Supplementary note: sequential edits to a minibinder against Protein Abitram

The target was Protein Abitram from Aspidochirotida, possibly a single domain of it.
Target sequence: MADLNERDSSEEHKLFIDKYFEQSFKTVSTKEPASEFEDYCVLKHSNKVCVLTLAPGHSLLTSNKQITLVDFQITPTTNRMDNKVVGKSKKGAQWLANLSPICRVKCSDNSEYTIRSCIQGKLIEVNERLSTHPSLITEKPFTEGYIAIILPKLKKWDNEMLTLISKAEYFKVLEERKNLNLEDT
Starting minibinder sequence: QDDEEAEKFFERIKKEIEENKEMPDFFQYLLFYAGFKAFLEENEGKMSDSIRKKFSKYLKELKKKYQKKSQ

Structure prediction before any mutation:
Amino acid sequence: MADLNERDSSEEHKLFIDKYFEQSFKTVSTKEPASEFEDYCVLKHSNKVCVLTLAPGHSLLTSNKQITLVDFQITPTTNRMDNKVVGKSKKGAQWLANLSPICRVKCSDNSEYTIRSCIQGKLIEVNERLSTHPSLITEKPFTEGYIAIILPKLKKWDNEMLTLISKAEYFKVLEERKNLNLEDT
Amino acid sequence: QDDEEAEKFFERIKKEIEENKEMPDFFQYLLFYAGFKAFLEENEGKMSDSIRKKFSKYLKELKKKYQKKSQ
């Protein structure tokens, strides 16, 4: 049974992430009760792109749920998998606002999670392998189970950095969550 | 000009991948793919067919490499 520390468990992968990406985190809660958490990690590369992943404290990762579907058809008219023409075309990527839905994740226990962008920018691509191999999102969340590649708009990035927290701050949040239940007794 | 800028951009990423022999194959693919797609989106897809084919071929090689090992 995998745990948080084993979802991208290769020490080699963790070292490469730390070396090549600036890591930032966002904690979001749109569900009731507040005991469910919708944490995201943003991996920013010097090439300007960001990779959006689940963060270790996301309830999908902490609950060991079996994933049955990752669905990028977020409305009847919007599918995040719609191909952005690469090359000479002037077609643009879909634009993501703060908390724009990217996909829905369904679990075998009938729970459902909406995965949302925590940054504004152009959607470069979603991870289409999740539609055929949905378990990747929890088995390899920081590598082959990544959610999306986003090109942030730099002016908006400064405002979004105000809403993101560092890796050290995020792990303090995780420790506070562990202690909360003990304090209630 | 646009081709020269694209060539410099992609050759820099390719050099980084090749000089880092310890980089896992999946990250080689992801790093190049993300840069390639971001460059195309920022330039509204303006890239000569020659440059696009060159780097698309390299991208396919990287994808094949990481998928072969994951089998």
The structures and the changes in binding described here were all computed, by a model that scores predicted interfaces, and none was measured, so whether any of these designs really binds is unknown.

The first mutant carried the edit Phe26Asn, near the start of the binder's helix 2, and was compared with the starting design, the first running best. Predicted binding was unchanged, and the starting design was kept. Phe26 had lain against target Thr143, Glu144 and Tyr146; Asn26 kept only Thr143. The binder also shifted in its predicted pose: Phe27 and Leu30 gained contacts with target Leu43 and Thr143, while Asn20 lost its hydrogen bond to target Tyr20. These gains may have offset the loss of the aromatic ring.

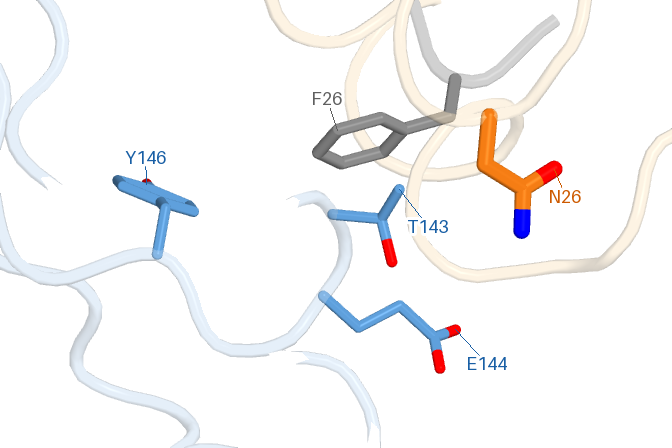
Close-up of Phe26Asn with target Thr143, Glu144 and Tyr146; the old side chain is gray, the new one orange and the target's residues blue. In every panel, a dashed line is a polar contact in that particular model; the description keeps to bonds found in a majority of the models.

The next mutant combined Phe9Leu/Arg12Glu, both in the binder's helix 1. Predicted affinity stayed level, and the running best was retained. Neither position had a steady contact with the target before or after the edits, even though Arg12Glu reversed a charge. The only recorded change was a new contact between the binder's Glu41 and target Lys122. Helix 1 probably lay too far from the target at these positions for the swaps to matter.

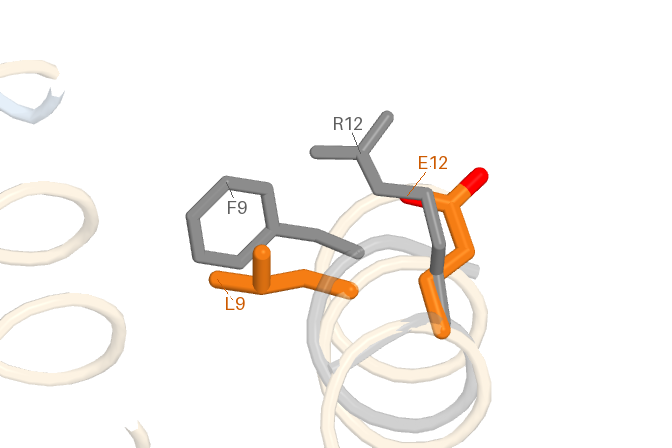
Close-up of Phe9Leu/Arg12Glu, with the old binder laid onto the new pose and no target residue close enough to be drawn.

Leu40Val/Glu42Ala changed two positions in the later part of helix 2. Predicted binding was again unchanged, and neither edit was carried forward. Leu40 had sat at the very edge of contact with target Gly87, and Val40 had no steady contact. Glu42 had formed a salt bridge with target Lys48, which Ala42 could not form. Either that charge pair counted for little in the prediction, or the two edits offset each other; the mutant could not separate these readings.

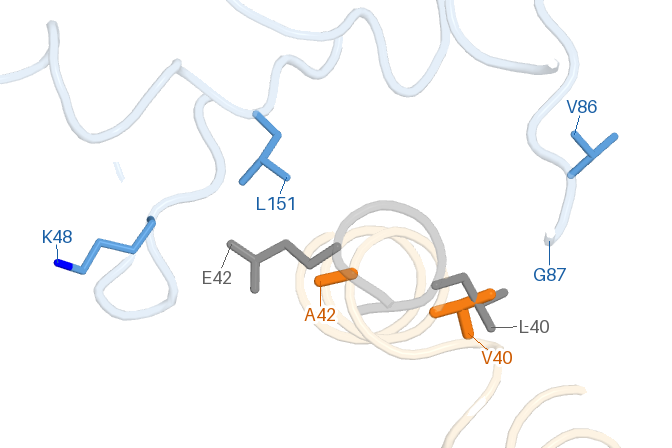
Close-up of Leu40Val/Glu42Ala with target Lys48, Val86, Gly87 and Leu151.

A triple mutant, Phe9Leu/Phe26Glu/Glu42Gln, was tested against the same running best. Its predicted affinity fell, and the starting design remained in place. The model did not place this mutant with confidence, so its new contacts could not be read. Phe26 had rested on target Thr143, Glu144 and Tyr146, and a negative Glu26 may have been repelled by Glu144. The edits came together, however, so the fall could not be assigned to any one of them.

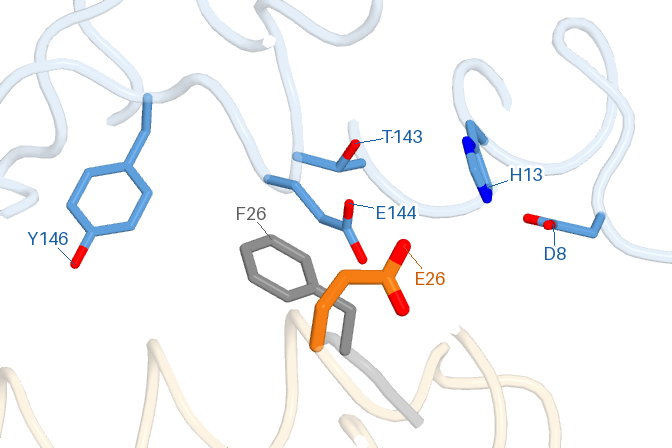
Close-up of Phe26Glu with target Asp8, His13, Thr143, Glu144 and Tyr146.

Ser70Thr was a single edit near the end of the binder's helix 3. It left predicted binding unchanged, and Ser70 was kept. Both side chains made only marginal contact with target Glu144, and Glu41 elsewhere in the binder gained a contact with target Lys122. Serine and threonine are both small and carry a hydroxyl group, which may be why the exchange made so little difference.

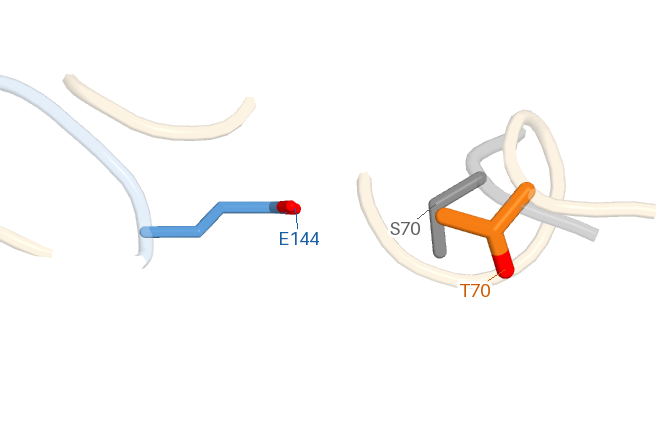
Close-up of Ser70Thr with target Glu144.

At the same position, the next mutant carried Ser70Leu. Predicted binding was greatly improved, and Leu70 was carried forward in the new running best. Leu70 itself had no steady contact with the target. The recorded gains lay in helix 2: Leu31 reached target Phe21 and its backbone hydrogen-bonded to Asn47, while the Lys37 side chain hydrogen-bonded to the backbone of Ile124. Against this, Tyr33 lost its contacts with target Glu125, and Phe27 lost Thr143. The contacts did not show how an edit at position 70 led to these changes.

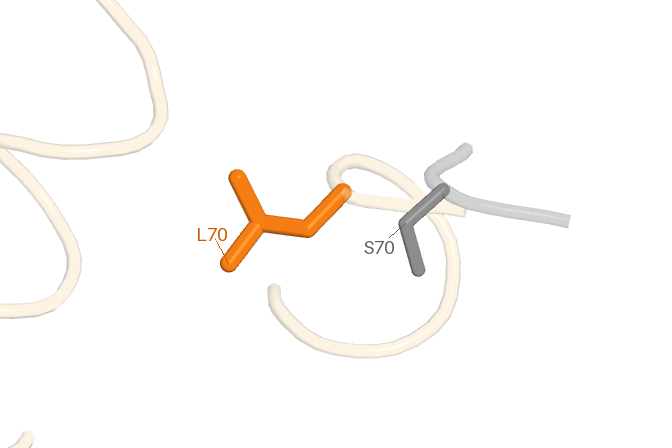
Close-up of Ser70Leu, with the old binder laid onto the new pose and no target residue close enough to be drawn.

Ala34Ser/Leu40Arg/Glu41Tyr altered three helix 2 positions in the Leu70 design. Predicted affinity fell sharply, and the running best stood. In it, Ala34 lay against target Ile149 and Leu40 against Val86, while Glu41 touched Val85, Ala93 and Lys122 and formed a salt bridge with Lys122. The mutant had no confidently predicted placement. Arg40 would have brought a charge to a nonpolar contact, a plausible contributor, but no single edit could be blamed.

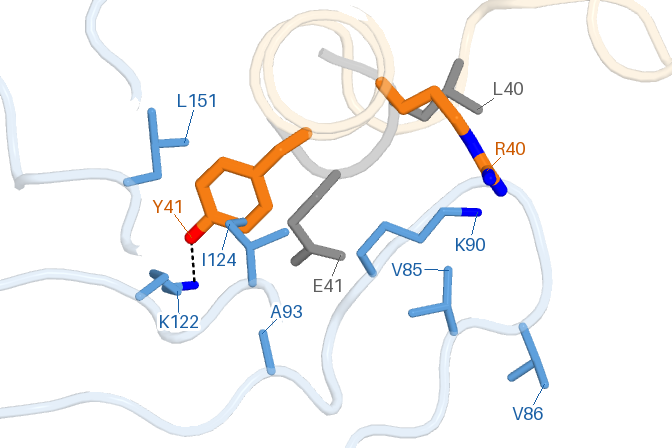
Close-up of Leu40Arg/Glu41Tyr with target Val85, Val86, Lys90, Ala93, Lys122, Ile124 and Leu151.

Pro24Gln changed one residue in the loop before helix 2. Predicted binding was sharply reduced, and Pro24 was retained. The proline had lain against target Glu12, His13 and Phe16. No confident placement was obtained for the mutant, so the fate of those contacts was unknown. Because this edit stood alone, the fall could be assigned to it; the likely reason is that polar glutamine was a poorer partner for the aromatic surface of Phe16.

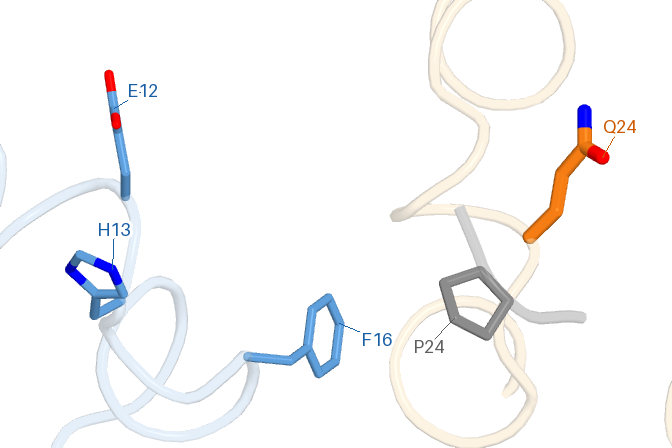
Close-up of Pro24Gln with target Glu12, His13 and Phe16.

Three helix 2 positions were changed together in Phe26Leu/Tyr29Asn/Ala38Asp. The result was a large fall in predicted affinity, and none of the edits was kept. Phe26 had touched target Thr143, Glu144 and Tyr146; Tyr29 had both hydrogen-bonded to Glu125 and lain against it; Ala38 had met Ile124 and Leu151. The mutant's placement was not confident. Asp38 would have set a negative charge beside two nonpolar residues, which may have hurt, though the separate contributions remained unknown.

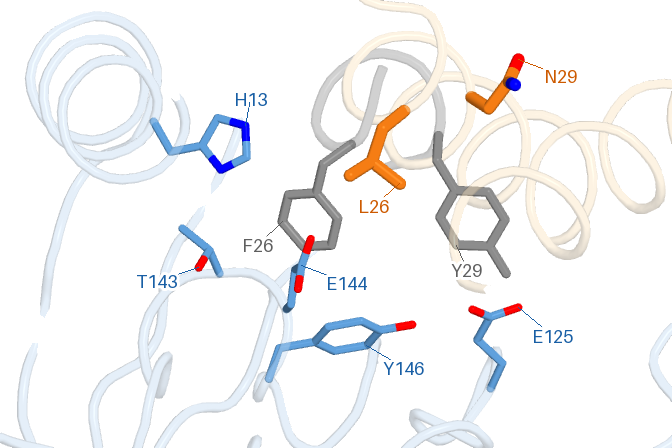
Close-up of Phe26Leu/Tyr29Asn, with the mutant laid onto the earlier design's pose, and target His13, Glu125, Thr143, Glu144 and Tyr146.

Glu41Lys tested position 41 of helix 2 alone. Predicted binding was reduced, and Glu41 stayed. The glutamate's salt bridge with target Lys122 was gone. Lys41 still touched Val85 and Ala93, gained Ile124, and its side chain hydrogen-bonded to the backbone of target Lys84. Those contacts apparently did not make up for exchanging an attractive charge pair for a positive charge in a region with several target lysines.

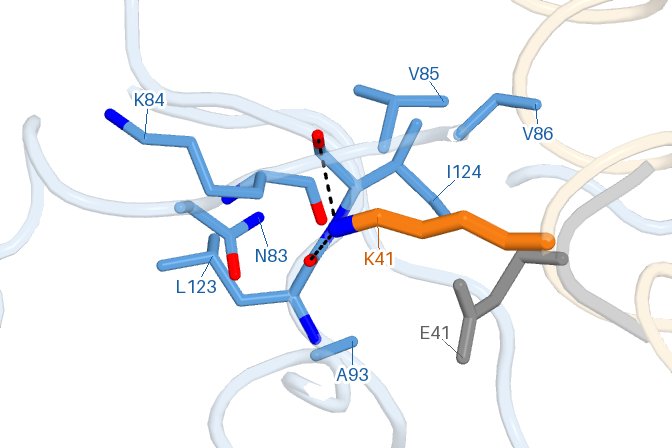
Close-up of Glu41Lys with target Asn83, Lys84, Val85, Val86, Ala93, Leu123 and Ile124.

The same position was then changed by Glu41Gln. Here too predicted affinity fell, and the running best was unaltered. Gln41 lost the salt bridge with target Lys122 and its contacts with Val85 and Ala93, keeping company only with Val86. The neighboring Glu42 took up a salt bridge with Lys122, and Leu30 gained Tyr146, but Tyr29 no longer lay against Glu125. Glutamine probably offered neither the charge of glutamate nor a nonpolar surface for the valines.

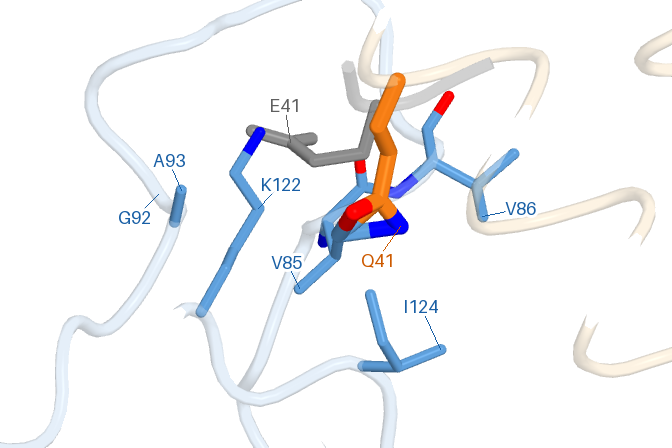
Close-up of Glu41Gln with target Val85, Val86, Gly92, Ala93, Lys122 and Ile124.

Phe26Asn/Glu44Tyr paired an early and a late position of helix 2. Predicted binding was sharply reduced, and both original residues were kept. Asn26 hydrogen-bonded to target Glu144, and Tyr44 lay against Gly87, where Glu44 had made only marginal contact with Val85 and Gly87. The pose shifted, however, and Pro24 lost target His13 and Phe16. Phe26Asn alone had been neutral in the starting design, so bulky Tyr44 may have contributed, but the different background left this unsettled.

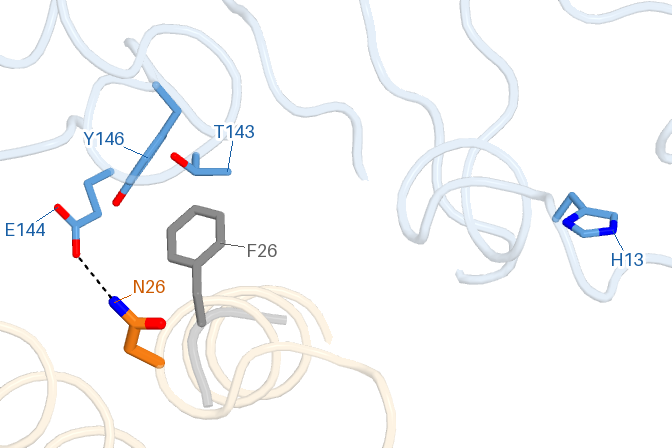
Close-up of Phe26Asn with target His13, Thr143, Glu144 and Tyr146.

Gly35Trp placed the largest side chain at a glycine in the middle of helix 2. Predicted affinity dropped sharply, and Gly35 was retained. The glycine had skirted target Asn47 and Val49; Trp35 made equally marginal contact with His45 and Asn47. The pose shifted, costing the backbone hydrogen bond from Leu31 to Asn47, the contact of Ala34 with Ile149, and the hydrogen bond from the Lys37 side chain to the backbone of Ile124. The probable reason is size: there seemed to be little room for a bulky ring here.

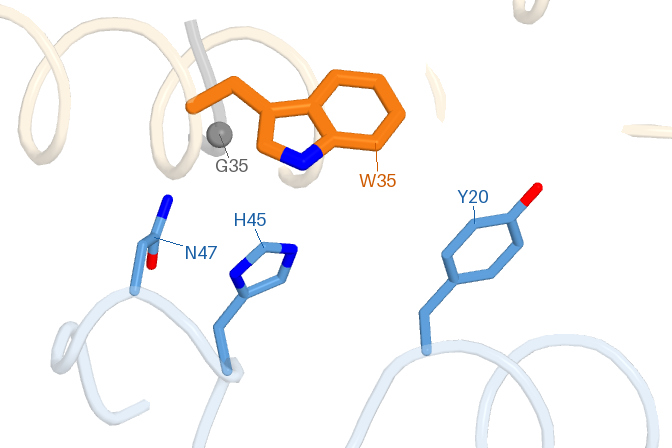
Close-up of Gly35Trp, with the old binder laid onto the new pose, and target Tyr20, His45 and Asn47.

Glu44Leu returned to position 44, near the end of helix 2, as a single edit. Predicted binding was unchanged, and Glu44 was kept. The glutamate had only skirted target Val85 and Gly87, and Leu44 only skirted Val85. With so little contact on either side of the exchange, the loss of charge probably had little to act on.

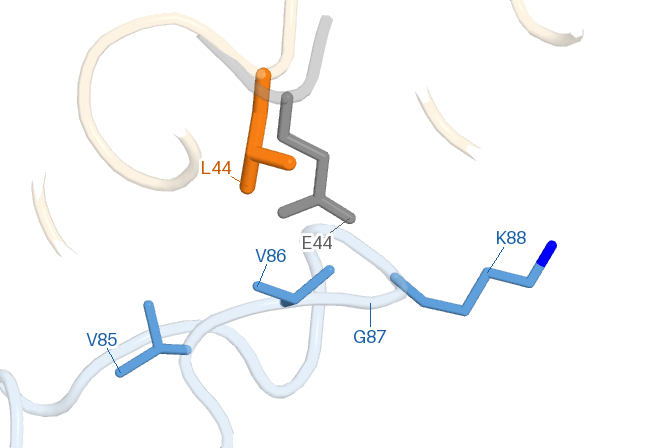
Close-up of Glu44Leu with target Val85, Val86, Gly87 and Lys88.

Leu31Ala shortened a side chain in the first half of helix 2. Predicted affinity fell sharply, and Leu31 remained. The leucine had lain against target Phe21 and His45, while its backbone hydrogen-bonded to Asn47. The mutant had no confident placement, so its contacts could not be compared. As a lone edit it did isolate the position, and the likely cause was that alanine was too small to fill the space leucine had occupied.

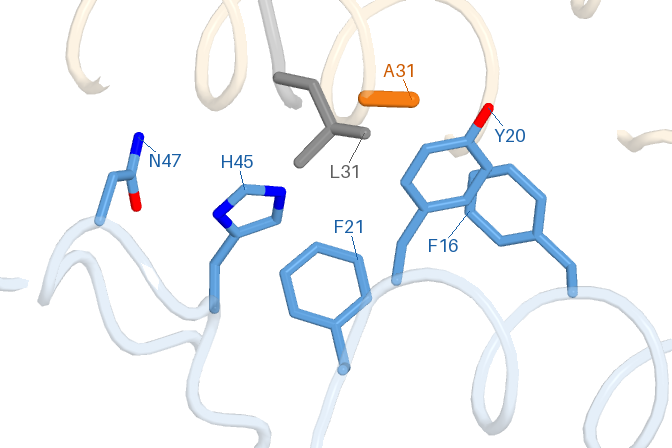
Close-up of Leu31Ala with target Phe16, Tyr20, Phe21, His45 and Asn47.

Leu31Ile/Glu41Ile put isoleucine at two helix 2 positions. Predicted binding was improved, and both edits were carried forward. Ile31 touched target Tyr20 and His45 and kept the backbone hydrogen bond to Asn47. Ile41 gave up the salt bridge with Lys122 but lay against Val85 and Ile124. Elsewhere, Leu30 gained Phe21 and Glu44 formed a salt bridge with Lys90. Ile41 may have suited its nonpolar neighbors in a way that Lys41 and Gln41 had not, though the gain could not be divided between the two edits.

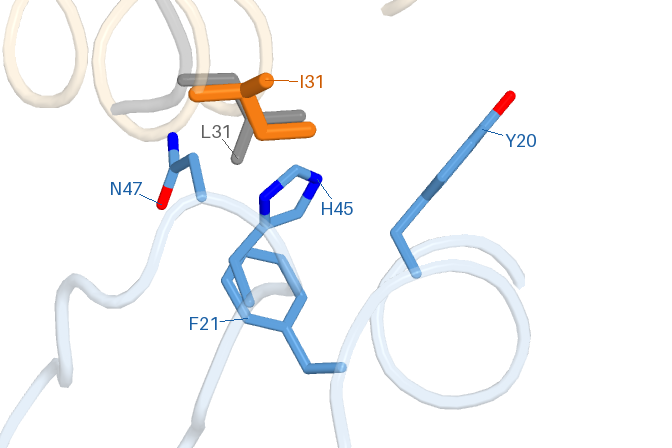
Close-up of Leu31Ile with target Tyr20, Phe21, His45 and Asn47.

Phe26Val/Glu44Gln/Phe55Leu was then built on that design, with two edits in helix 2 and one in helix 3. Predicted affinity rose again, and all three edits were carried forward. Val26 kept target Thr143 and Glu144 but lost Tyr146, which Leu30 gained. Gln44 exchanged the salt bridge with Lys90 for side-chain hydrogen bonds to the backbone of Val85 and Gly87, a plausible source of some of the gain. Position 55 had no steady target contact before or after. No mutant separated the three edits.

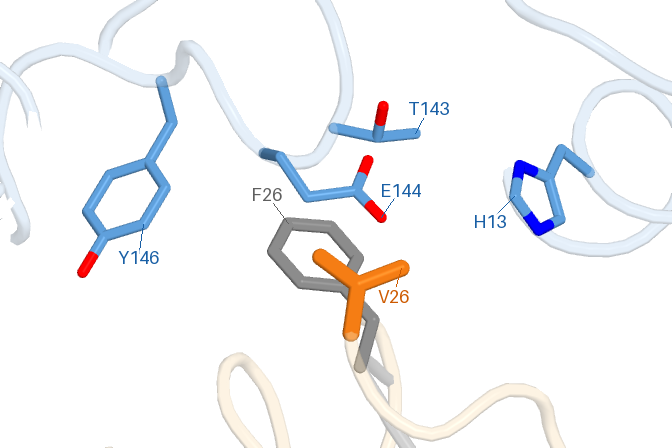
Close-up of Phe26Val with target His13, Thr143, Glu144 and Tyr146.

That mutant was the last and the overall best, with predicted binding far better than that of the starting design. It carried Phe26Val/Leu31Ile/Glu41Ile/Glu44Gln/Phe55Leu/Ser70Leu.
Final minibinder sequence: QDDEEAEKFFERIKKEIEENKEMPDVFQYLIFYAGFKAFLIENQGKMSDSIRKKLSKYLKELKKKYQKKLQ

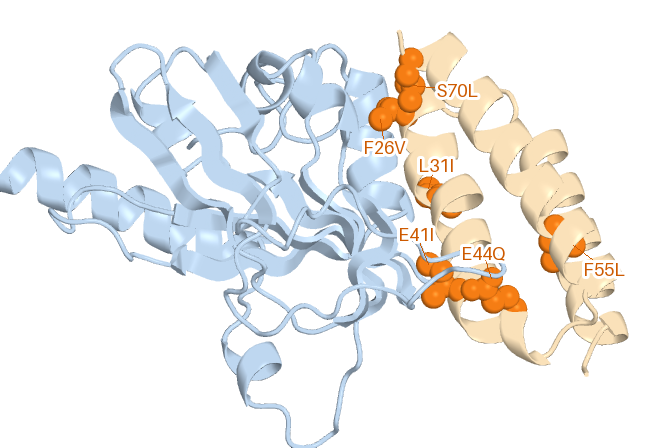
The whole final complex, with the target pale blue, the binder pale orange and the side chains that differ from the start shown as orange spheres.

Taken together, the predictions favored a binder that met this target mainly through helix 2 and the loop before it. Position 24 favored proline against target His13 and Phe16, and polar glutamine was strongly disfavored. Position 31 favored a full-sized aliphatic side chain near Tyr20, Phe21 and His45: leucine served, isoleucine was part of an improved pair, and alanine was too small. Position 35 favored glycine over tryptophan.

At position 41, glutamate was favored over lysine or glutamine, while isoleucine appeared in an improved pair. The site thus seemed to accept either a negative charge facing Lys122 or a nonpolar side chain against Val85 and Ile124. Position 44 was tolerant: leucine was neutral, glutamine came with a gain, and tyrosine came with a large loss, the last two only in combination. Position 26 did not need its aromatic ring, since asparagine alone was neutral at the start and valine was part of the final gain; glutamate beside Glu144 looked unpromising, but was tested only in a group.

Small nonpolar residues at 34 and 38, leucine at 40 and tyrosine at 29 fitted their surroundings, but the evidence against Ser34, Asp38, Arg40 and Asn29 came only from combined edits. Phe27, Leu30 and Lys37 held contacts in the final interface and were never varied, so their importance was inferred from position alone. Leu70 brought the clearest single gain, for reasons the contacts left open. For a new binder, the predictions favor keeping the nonpolar contacts of helix 2, matching charge to the target's lysines, and avoiding bulk at position 35 and polar replacement at position 24.